# Mutating a nanobody against a Halobacillus DUF664 protein

The target is a DUF664 domain-containing protein from Halobacillus, possibly just one domain of it.

Target sequence: MALIFYEVESEKAFTSKIGELVWMMNHVRSVTVEEVRYLTVEALDQREDGGNSIGALLLHTAAIEYVHQVISFEHRDLNEKEAEQWGAALTLGEDAAEAIHSRPASFYIKQLEDVRSGTLERLKEKGDEWLFEQRTWPNGLVHNPYYLWFHVMEDEINHRGQIRALVRKSKSMN

Starting nanobody (VHH): QVQLVETGGGLVQPGGSLRLSCTASGFTFIVYPATWYRQAPGKQRELVAVISPSGGSTNYTDSVRGRFTISRDNTKNMVYLQMNSLKPEDTAVYYCNVGSADSWGQGTQVTVSS

Here is the predicted structure of the unmutated complex.
Amino acid sequence: MALIFYEVESEKAFTSKIGELVWMMNHVRSVTVEEVRYLTVEALDQREDGGNSIGALLLHTAAIEYVHQVISFEHRDLNEKEAEQWGAALTLGEDAAEAIHSRPASFYIKQLEDVRSGTLERLKEKGDEWLFEQRTWPNGLVHNPYYLWFHVMEDEINHRGQIRALVRKSKSMN
Amino acid sequence: QVQLVETGGGLVQPGGSLRLSCTASGFTFIVYPATWYRQAPGKQRELVAVISPSGGSTNYTDSVRGRFTISRDNTKNMVYLQMNSLKPEDTAVYYCNVGSADSWGQGTQVTVSS
């Protein structure tokens, strides 16, 4: 059982702003994992009217984080192998429904953990100035790695709301 | 291979409406912001609208704010531009671009004329 503390602080292995970002990402993740840790395969596979299952949303969360590793650290899009591995989880919908099912909670949690481990490894190599490194997409829009990693967390929080709704619906039907 | 294909243009009377569509392929669509640009004869291409990767944040050039709505469907790799209350000044070739793409599509002609 993990203790949750509500005092944002910089995680020790990182520089100041990166460490605060890591704290927030880990807090969000711990809440996500607690929502799903004890769900059955049936609950994880449940869909509403062509919507996404909890399992698909969990793998989507991992896929979004992985893509942002590639974009932010390596300055490239996914290669063909990566797109094949993560494509269904990224797009969601019918492709996800066909490809992502019949797995226990431990499978999804491990995917999330494995991707996060790679994220943390790469963030340990960066200083706070990297977060503010100005970048420009080909269409002229300006951004930085700080926006990219905030967006990863924003996406997880949004989908956690969808997961919570599915969990509540599953419990009320029993 | 990166491809962008715009459709939905046409001839319309002032005050009319059109909905433009953009199909994107060959890259990881969902992680990039999308934009609509337009280019009138003899003018430089100008930004019209932008939408964030998730679709949760939009912005517009002042001349179209309140009349145009950008949206996206990440499950279909589609970007849309709903154009209402069209004016002759909106006459242009409209192009979409998604953040990673160095290439442009053919565009789609919008002509607003009485």
């Amino acid at each position: 059982m993990a203790l949750i503390f509500y005092e944002v602080e910089s995680e020790k292995a990182f520089t100041s702003k990166i460490g605060e970002l890591v704290w927030m990402m880990n807090h969000v993740r711990s809440v996500t994992v607690e929502e799903v840790r004890y769900l059955t395969v049936e609950a994880l596979d449940q869909r509403e009217d062509g919507g996404n299952s909890i399992g698909a949303l969990l793998l989507h969360t991992a896929a979004i984080e992985y893509v942002h590793q590639v974009i932010s650290f390596e300055h490239r899009d996914l290669n063909e192998k990566e797109a094949e591995q993560w494509g269904a989880a990224l797009t969601l919908g019918e492709d996800a429904a066909e490809a992502i099912h019949s797995r226990p909670a431990s499978f999804y949690i491990k995917q999330l953990e494995d991707v996060r481990s790679g994220t943390l490894e790469r963030l340990k190599e960066k200083g706070d100035e990297w977060l503010f490194e100005q970048r420009t997409w080909p269409n002229g829009l300006v951004h930085n790695p700080y926006y990219l990693w905030f967006h990863v967390m924003e996406d997880e929080i949004n989908h956690r709301g969808q997961i919570r709704a599915l969990v509540r619906k599953s419990k009320s039907m029993n | 291979q990166v491809q962008l294909v715009e459709t939905g243009g046409g001839l319309v009377q002032p005050g009319g409406s059109l909905r433009l569509s953009c199909t994107a392929s060959g890259f990881t669509f969902i992680v990039y912001p999308a934009t609509w640009y337009r280019q009138a004869p003899g003018k430089q291409r100008e930004l019209v609208a932008v939408i964030s990767p998730s679709g949760g944040s939009t912005n517009y050039t002042d001349s179209v704010r309140g009349r145009f709505t950008i949206s996206r469907d990440n499950t279909k790799n589609m970007v849309y531009l709903q154009m209402n209350s069209l004016k002759p000044e909106d006459t242009a070739v409209y192009y979409c671009n998604v953040g990673s793409a160095d290439s442009w599509g053919q565009g789609t002609q919008v002509t607003v004329s009485s």

Both chains are numbered sequentially, not by an antibody scheme. The site combines a helical surface bearing V67, H68, I71 and L90, a loop carrying D77, and a strand-and-loop segment from W137 to L141. All structures and changes in binding described here come from computation, not experiment. Each variant is built on and compared with the working design, the best so far.

## V31->Y

V31->Y, in CDR1, is predicted to be severely damaging. The valine rests against target V67, H68 and I71, whereas the tyrosine variant cannot be placed reliably. A large ring probably does not fit against this helix.

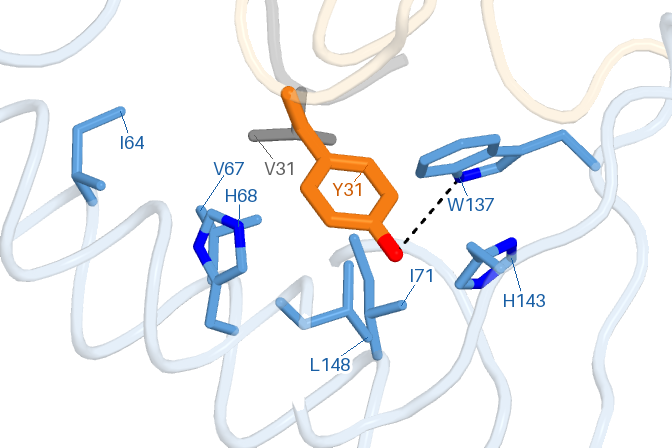
V31->Y near target V67, H68 and I71, with the old side chain gray, the new one orange and target residues blue. The close-ups each come from a single predicted structure, whose polar contacts are dashed; the text follows the consensus of the predictions, so the two can differ.

## P33->T

With P33->T, also in CDR1, the design ranks far lower. Proline lies against target W137 and L141, and threonine leaves the pose uncertain. The ring plausibly provides both a nonpolar surface and backbone rigidity.

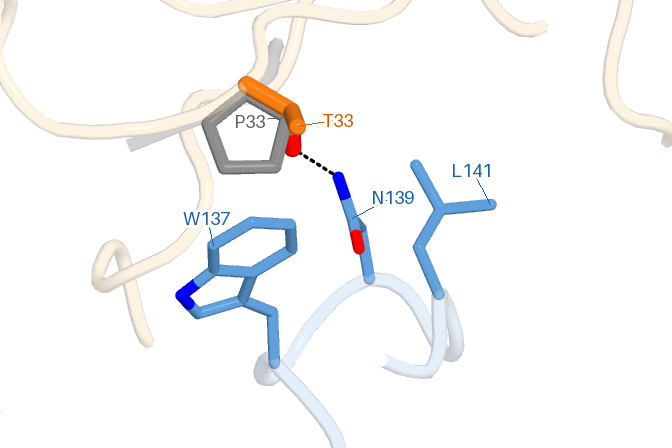
P33->T beside target W137, N139 and L141.

## A101->M

A101->M, in CDR3, makes a poorer predicted binder. Alanine grazes target P138, and the longer methionine only brushes P138 and N139. Binder P53 gains contact with target H151, so the contacts do not explain the decline.

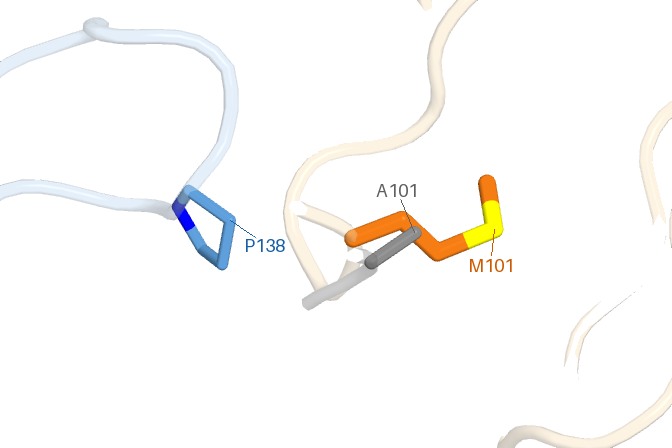
A101->M beside target P138.

## I30->V

The CDR1 mutation I30->V is predicted to be advantageous and enters the working design. Both side chains touch target L90. Valine keeps the branched, hydrophobic character with one carbon fewer and may fit more easily, though the contacts show no clear cause.

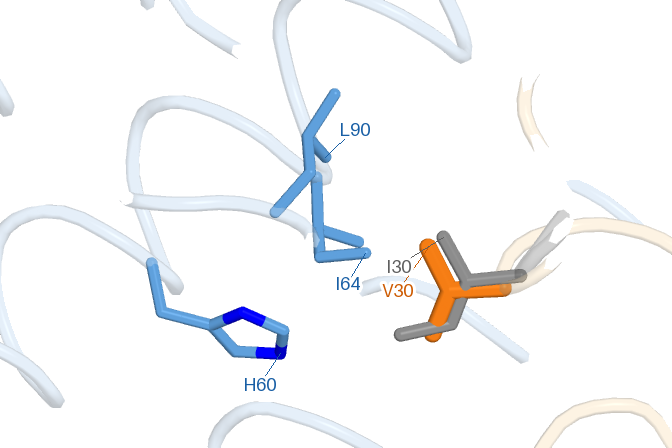
I30->V near target H60, I64 and L90.

## G99->S

G99->S, in CDR3, is predicted to be tolerated, without a gain, so glycine stays. Glycine skims target W137, P138 and N139, and serine only P138. Binder Y32 trades target I71 for P138, while binder P33 and A101 gain backbone hydrogen bonds to N139 and P138, respectively. These shifts appear to balance out.

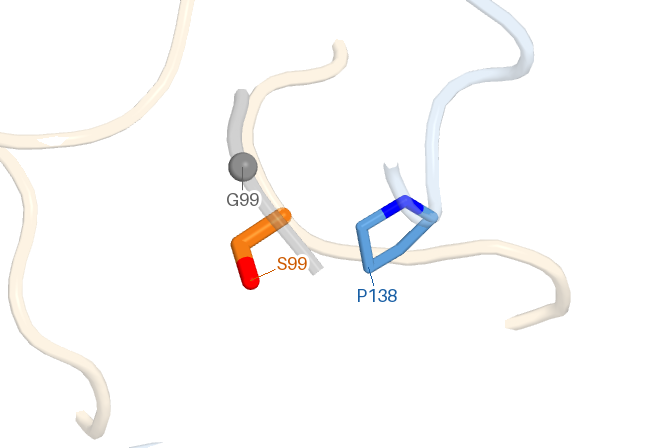
G99->S beside target P138.

## F27->K and D102->S

Together, F27->K in CDR1 and D102->S in CDR3 outperform the working design in silico, and both are kept. Where phenylalanine hardly reaches target D77, lysine lies along A83 and G87 and forms a salt bridge with D95. Serine touches target P138 more lightly than aspartate does.

Binder T28 now presses against target D77 and L78 but loses its backbone hydrogen bond to D77. Binder P33 gains one to N139, and V31 loses contact with I71. With both mutations made at once, neither can take the credit.

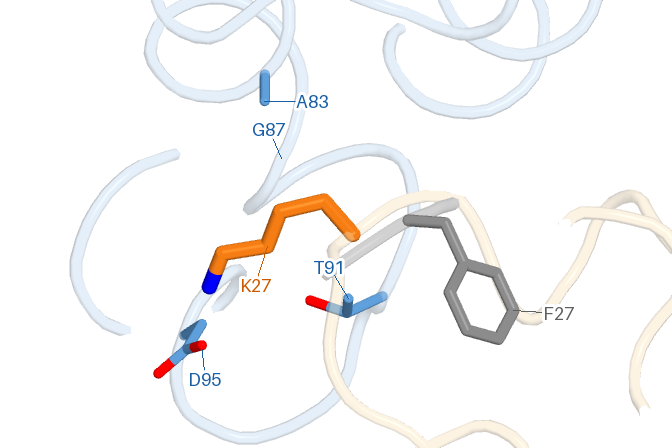
F27->K near target A83, G87, T91 and D95, with the old binder laid onto the new pose.

## G99->E

The modelled interface deteriorates sharply with G99->E. Glutamate only brushes target P138 and N139, losing glycine's faint contact with W137. That small difference explains little, but a long, charged side chain may be hard to accommodate here.

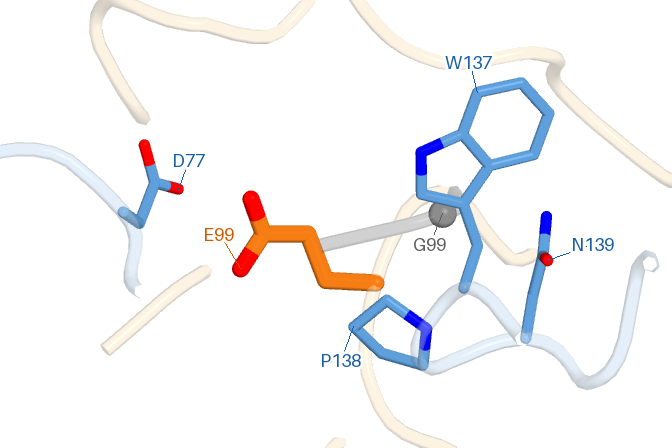
G99->E near target D77, W137, P138 and N139.

## N97->V

N97->V, at the base of CDR3, ranks higher and is carried forward. Like asparagine, valine sits against target N139, and a backbone hydrogen bond to that residue now appears. Valine's side chain cannot form hydrogen bonds, so it may help by seating the segment better.

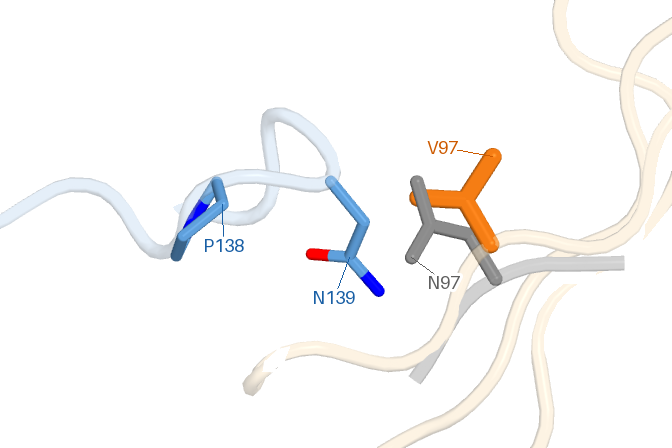
N97->V beside target P138 and N139.

## T28->Y and G99->H

Combining T28->Y in CDR1 with G99->H gives a much poorer predicted binder. Threonine touches target V67, D77 and L78 and hydrogen-bonds to D77, while glycine skims W137 to N139. The variant has no dependable pose, and either new ring could be responsible.

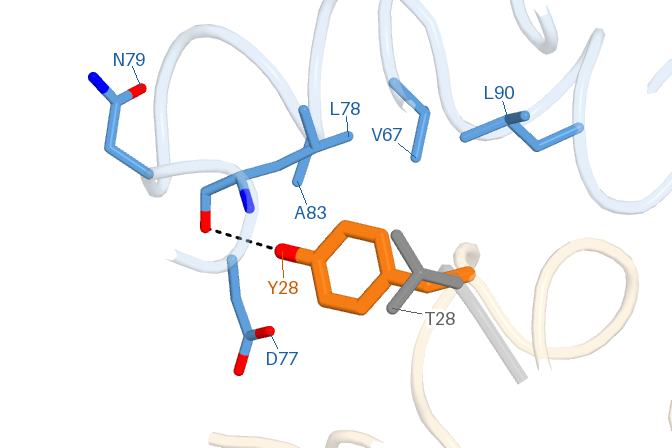
T28->Y near target V67, D77 and L78.

## T35->R

T35->R, in CDR1, underperforms badly in silico. In the working design, threonine hydrogen-bonds to target N139 and touches L141. With arginine the binder's placement is unresolved, suggesting that a long, positive side chain cannot replace this short polar contact.

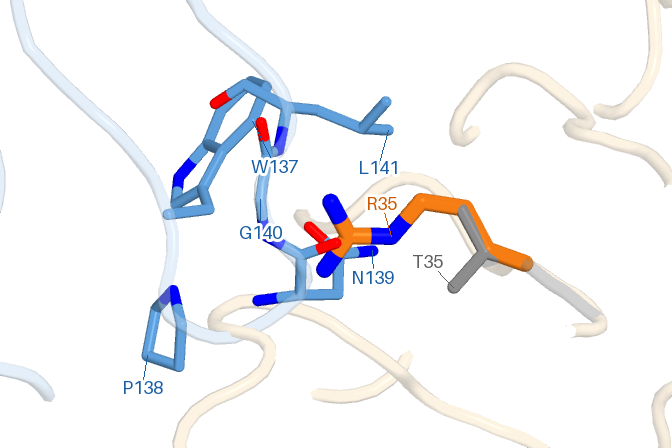
T35->R near target W137 to L141, with the variant laid onto the earlier design's pose.

## Y32->E and G99->E

Pairing Y32->E in CDR1 with G99->E ranks far lower. Tyrosine spans target I71, D77 and W137 and hydrogen-bonds to D77, but the variant yields no trustworthy pose. Glutamate would remove that ring and bring like charges together. However, G99->E is already very damaging alone in the model, so the cost of Y32->E is unknown.

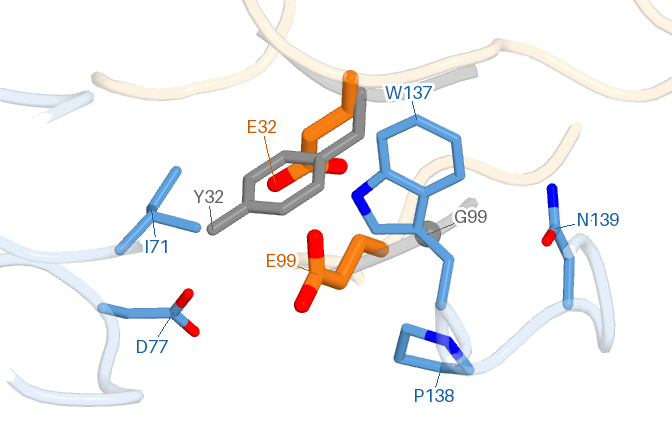
Y32->E and G99->E near target I71, D77 and W137 to N139.

## G99->N

A large predicted loss follows G99->N. Asparagine meets target P138 more firmly than glycine does, and binder T35 gains nonpolar contact with N139, but V97 loses its backbone hydrogen bond there. Since asparagine is neutral and serine is tolerated, size or backbone freedom seems a likelier constraint than charge alone.

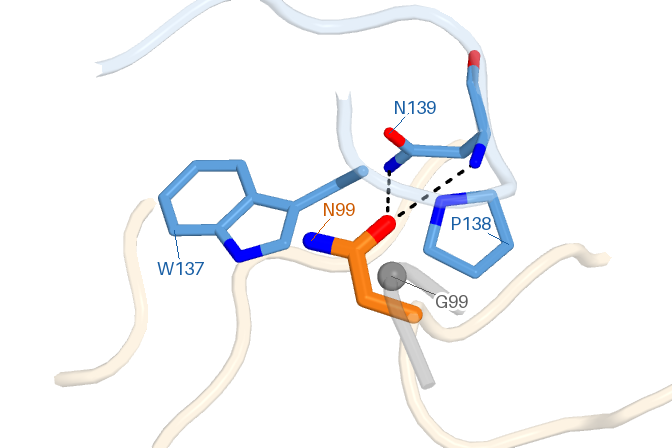
G99->N beside target W137, P138 and N139.

## S102->G

S102->G leaves the ranking essentially unchanged, and serine is retained. Neither residue holds a steady contact with the target at this stage, so the serine hydroxyl seems dispensable.

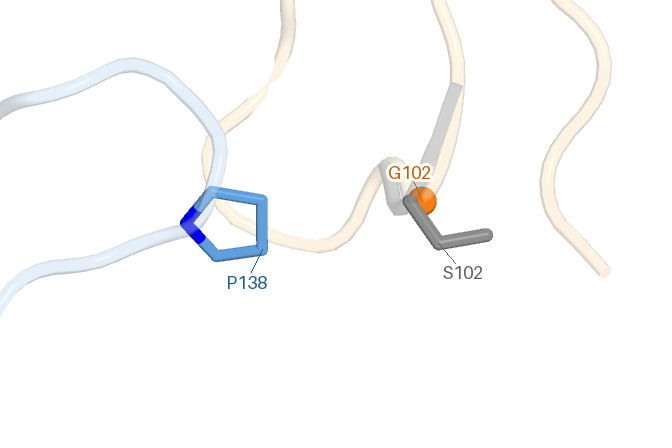
S102->G near target P138.

## T28->D

On its own, T28->D is predicted to be highly damaging. Threonine's contacts with target V67, D77 and L78 give way to an uncertain pose. Aspartate probably repels D77, where threonine can donate a hydrogen bond, and it lacks a methyl group for the hydrophobic neighbors.

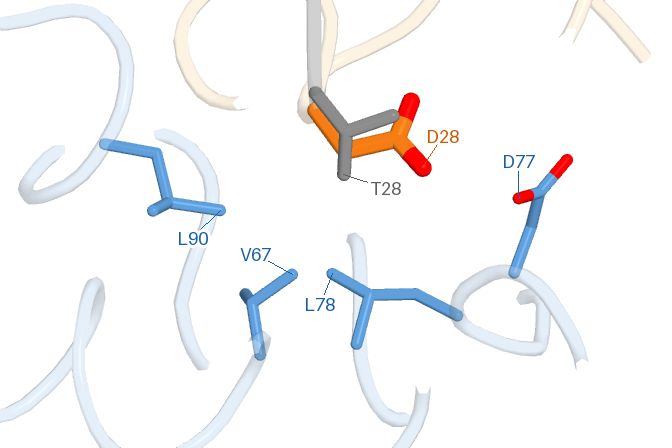
T28->D near target V67, D77, L78 and L90.

## V97->I

V97->I ranks about level with the working design, which keeps valine. Isoleucine still rests against target N139 but lacks the backbone hydrogen bond. The branched, nonpolar shape shared by both residues may therefore matter more than that bond.

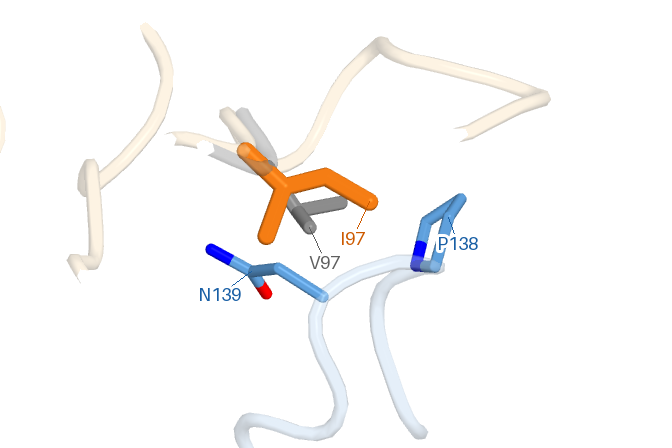
V97->I beside target P138 and N139.

## V50->A

In CDR2, V50->A is predicted to be tolerated but is not adopted. Alanine preserves the contact with target L141, although binder K27 loses touch with A83. A single methyl group appears sufficient here.

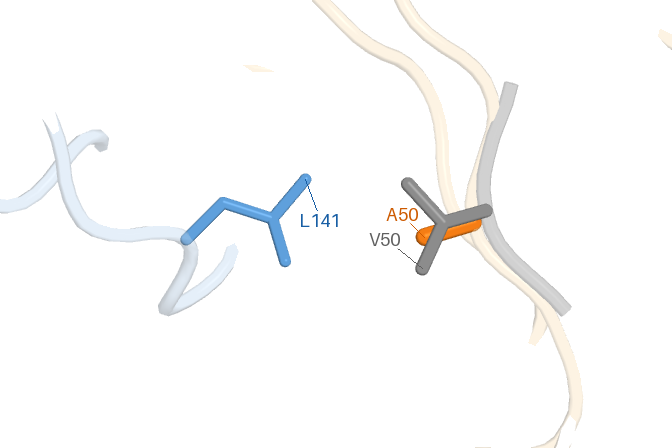
V50->A beside target L141.

## K27->S

K27->S makes little difference to predicted binding, and lysine stays. By now lysine touches target A83 and G87 without the D95 salt bridge, and serine keeps only G87. Neither length nor positive charge seems essential at this position.

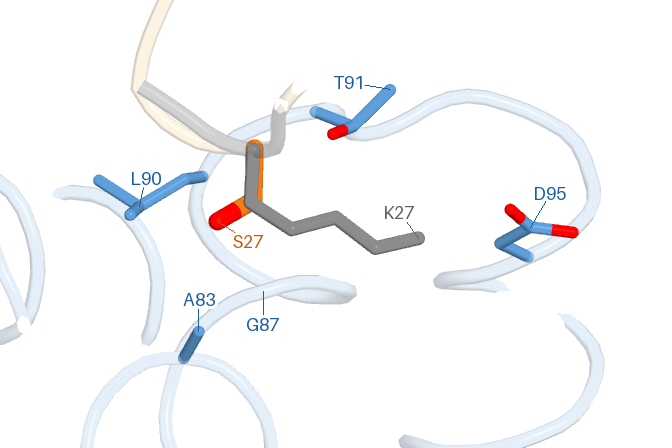
K27->S near target A83, G87 and D95.

## The final design

The best design carries F27->K, I30->V, N97->V and D102->S. It ranks far higher than the starting nanobody, and its predicted interface is moderately confident.

Final sequence: QVQLVETGGGLVQPGGSLRLSCTASGKTFVVYPATWYRQAPGKQRELVAVISPSGGSTNYTDSVRGRFTISRDNTKNMVYLQMNSLKPEDTAVYYCVVGSASSWGQGTQVTVSS

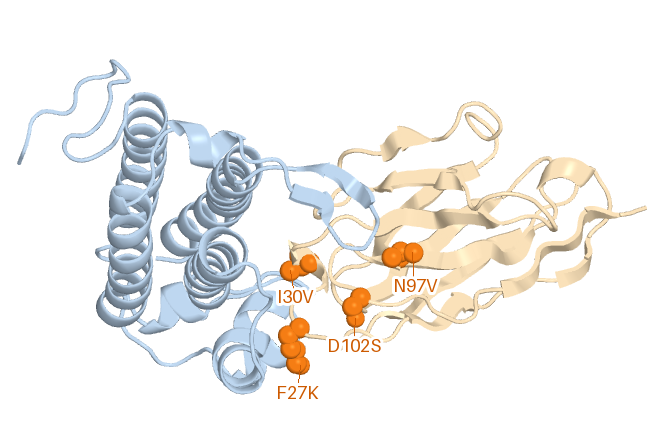
The final complex, with the target pale blue, the binder pale orange and side chains that differ from the start as orange spheres.

## What this target wants from a binder

The predictions favor an interface carried mainly by CDR1. On one side, binder T28 offers a small hydrogen-bond donor to target D77, and V31 a compact hydrophobic group to V67 and H68. Binder Y32 bridges I71, D77 and W137, though it is never mutated alone. Valine is preferred to isoleucine at binder position 30.

On the other side, the models favor a rigid P33 against target W137 and L141, a short polar T35 at N139, and valine or isoleucine at binder position 97. Framework Y37 hydrogen-bonds to the N139 backbone but is untested. Binder position 99 does best with glycine or serine, while positions 27, 50 and 102 accept smaller residues.

The choices to avoid, according to the predictions, are aspartate at binder position 28, tyrosine at 31, threonine at 33, arginine at 35, glutamate or asparagine at 99, and methionine at 101.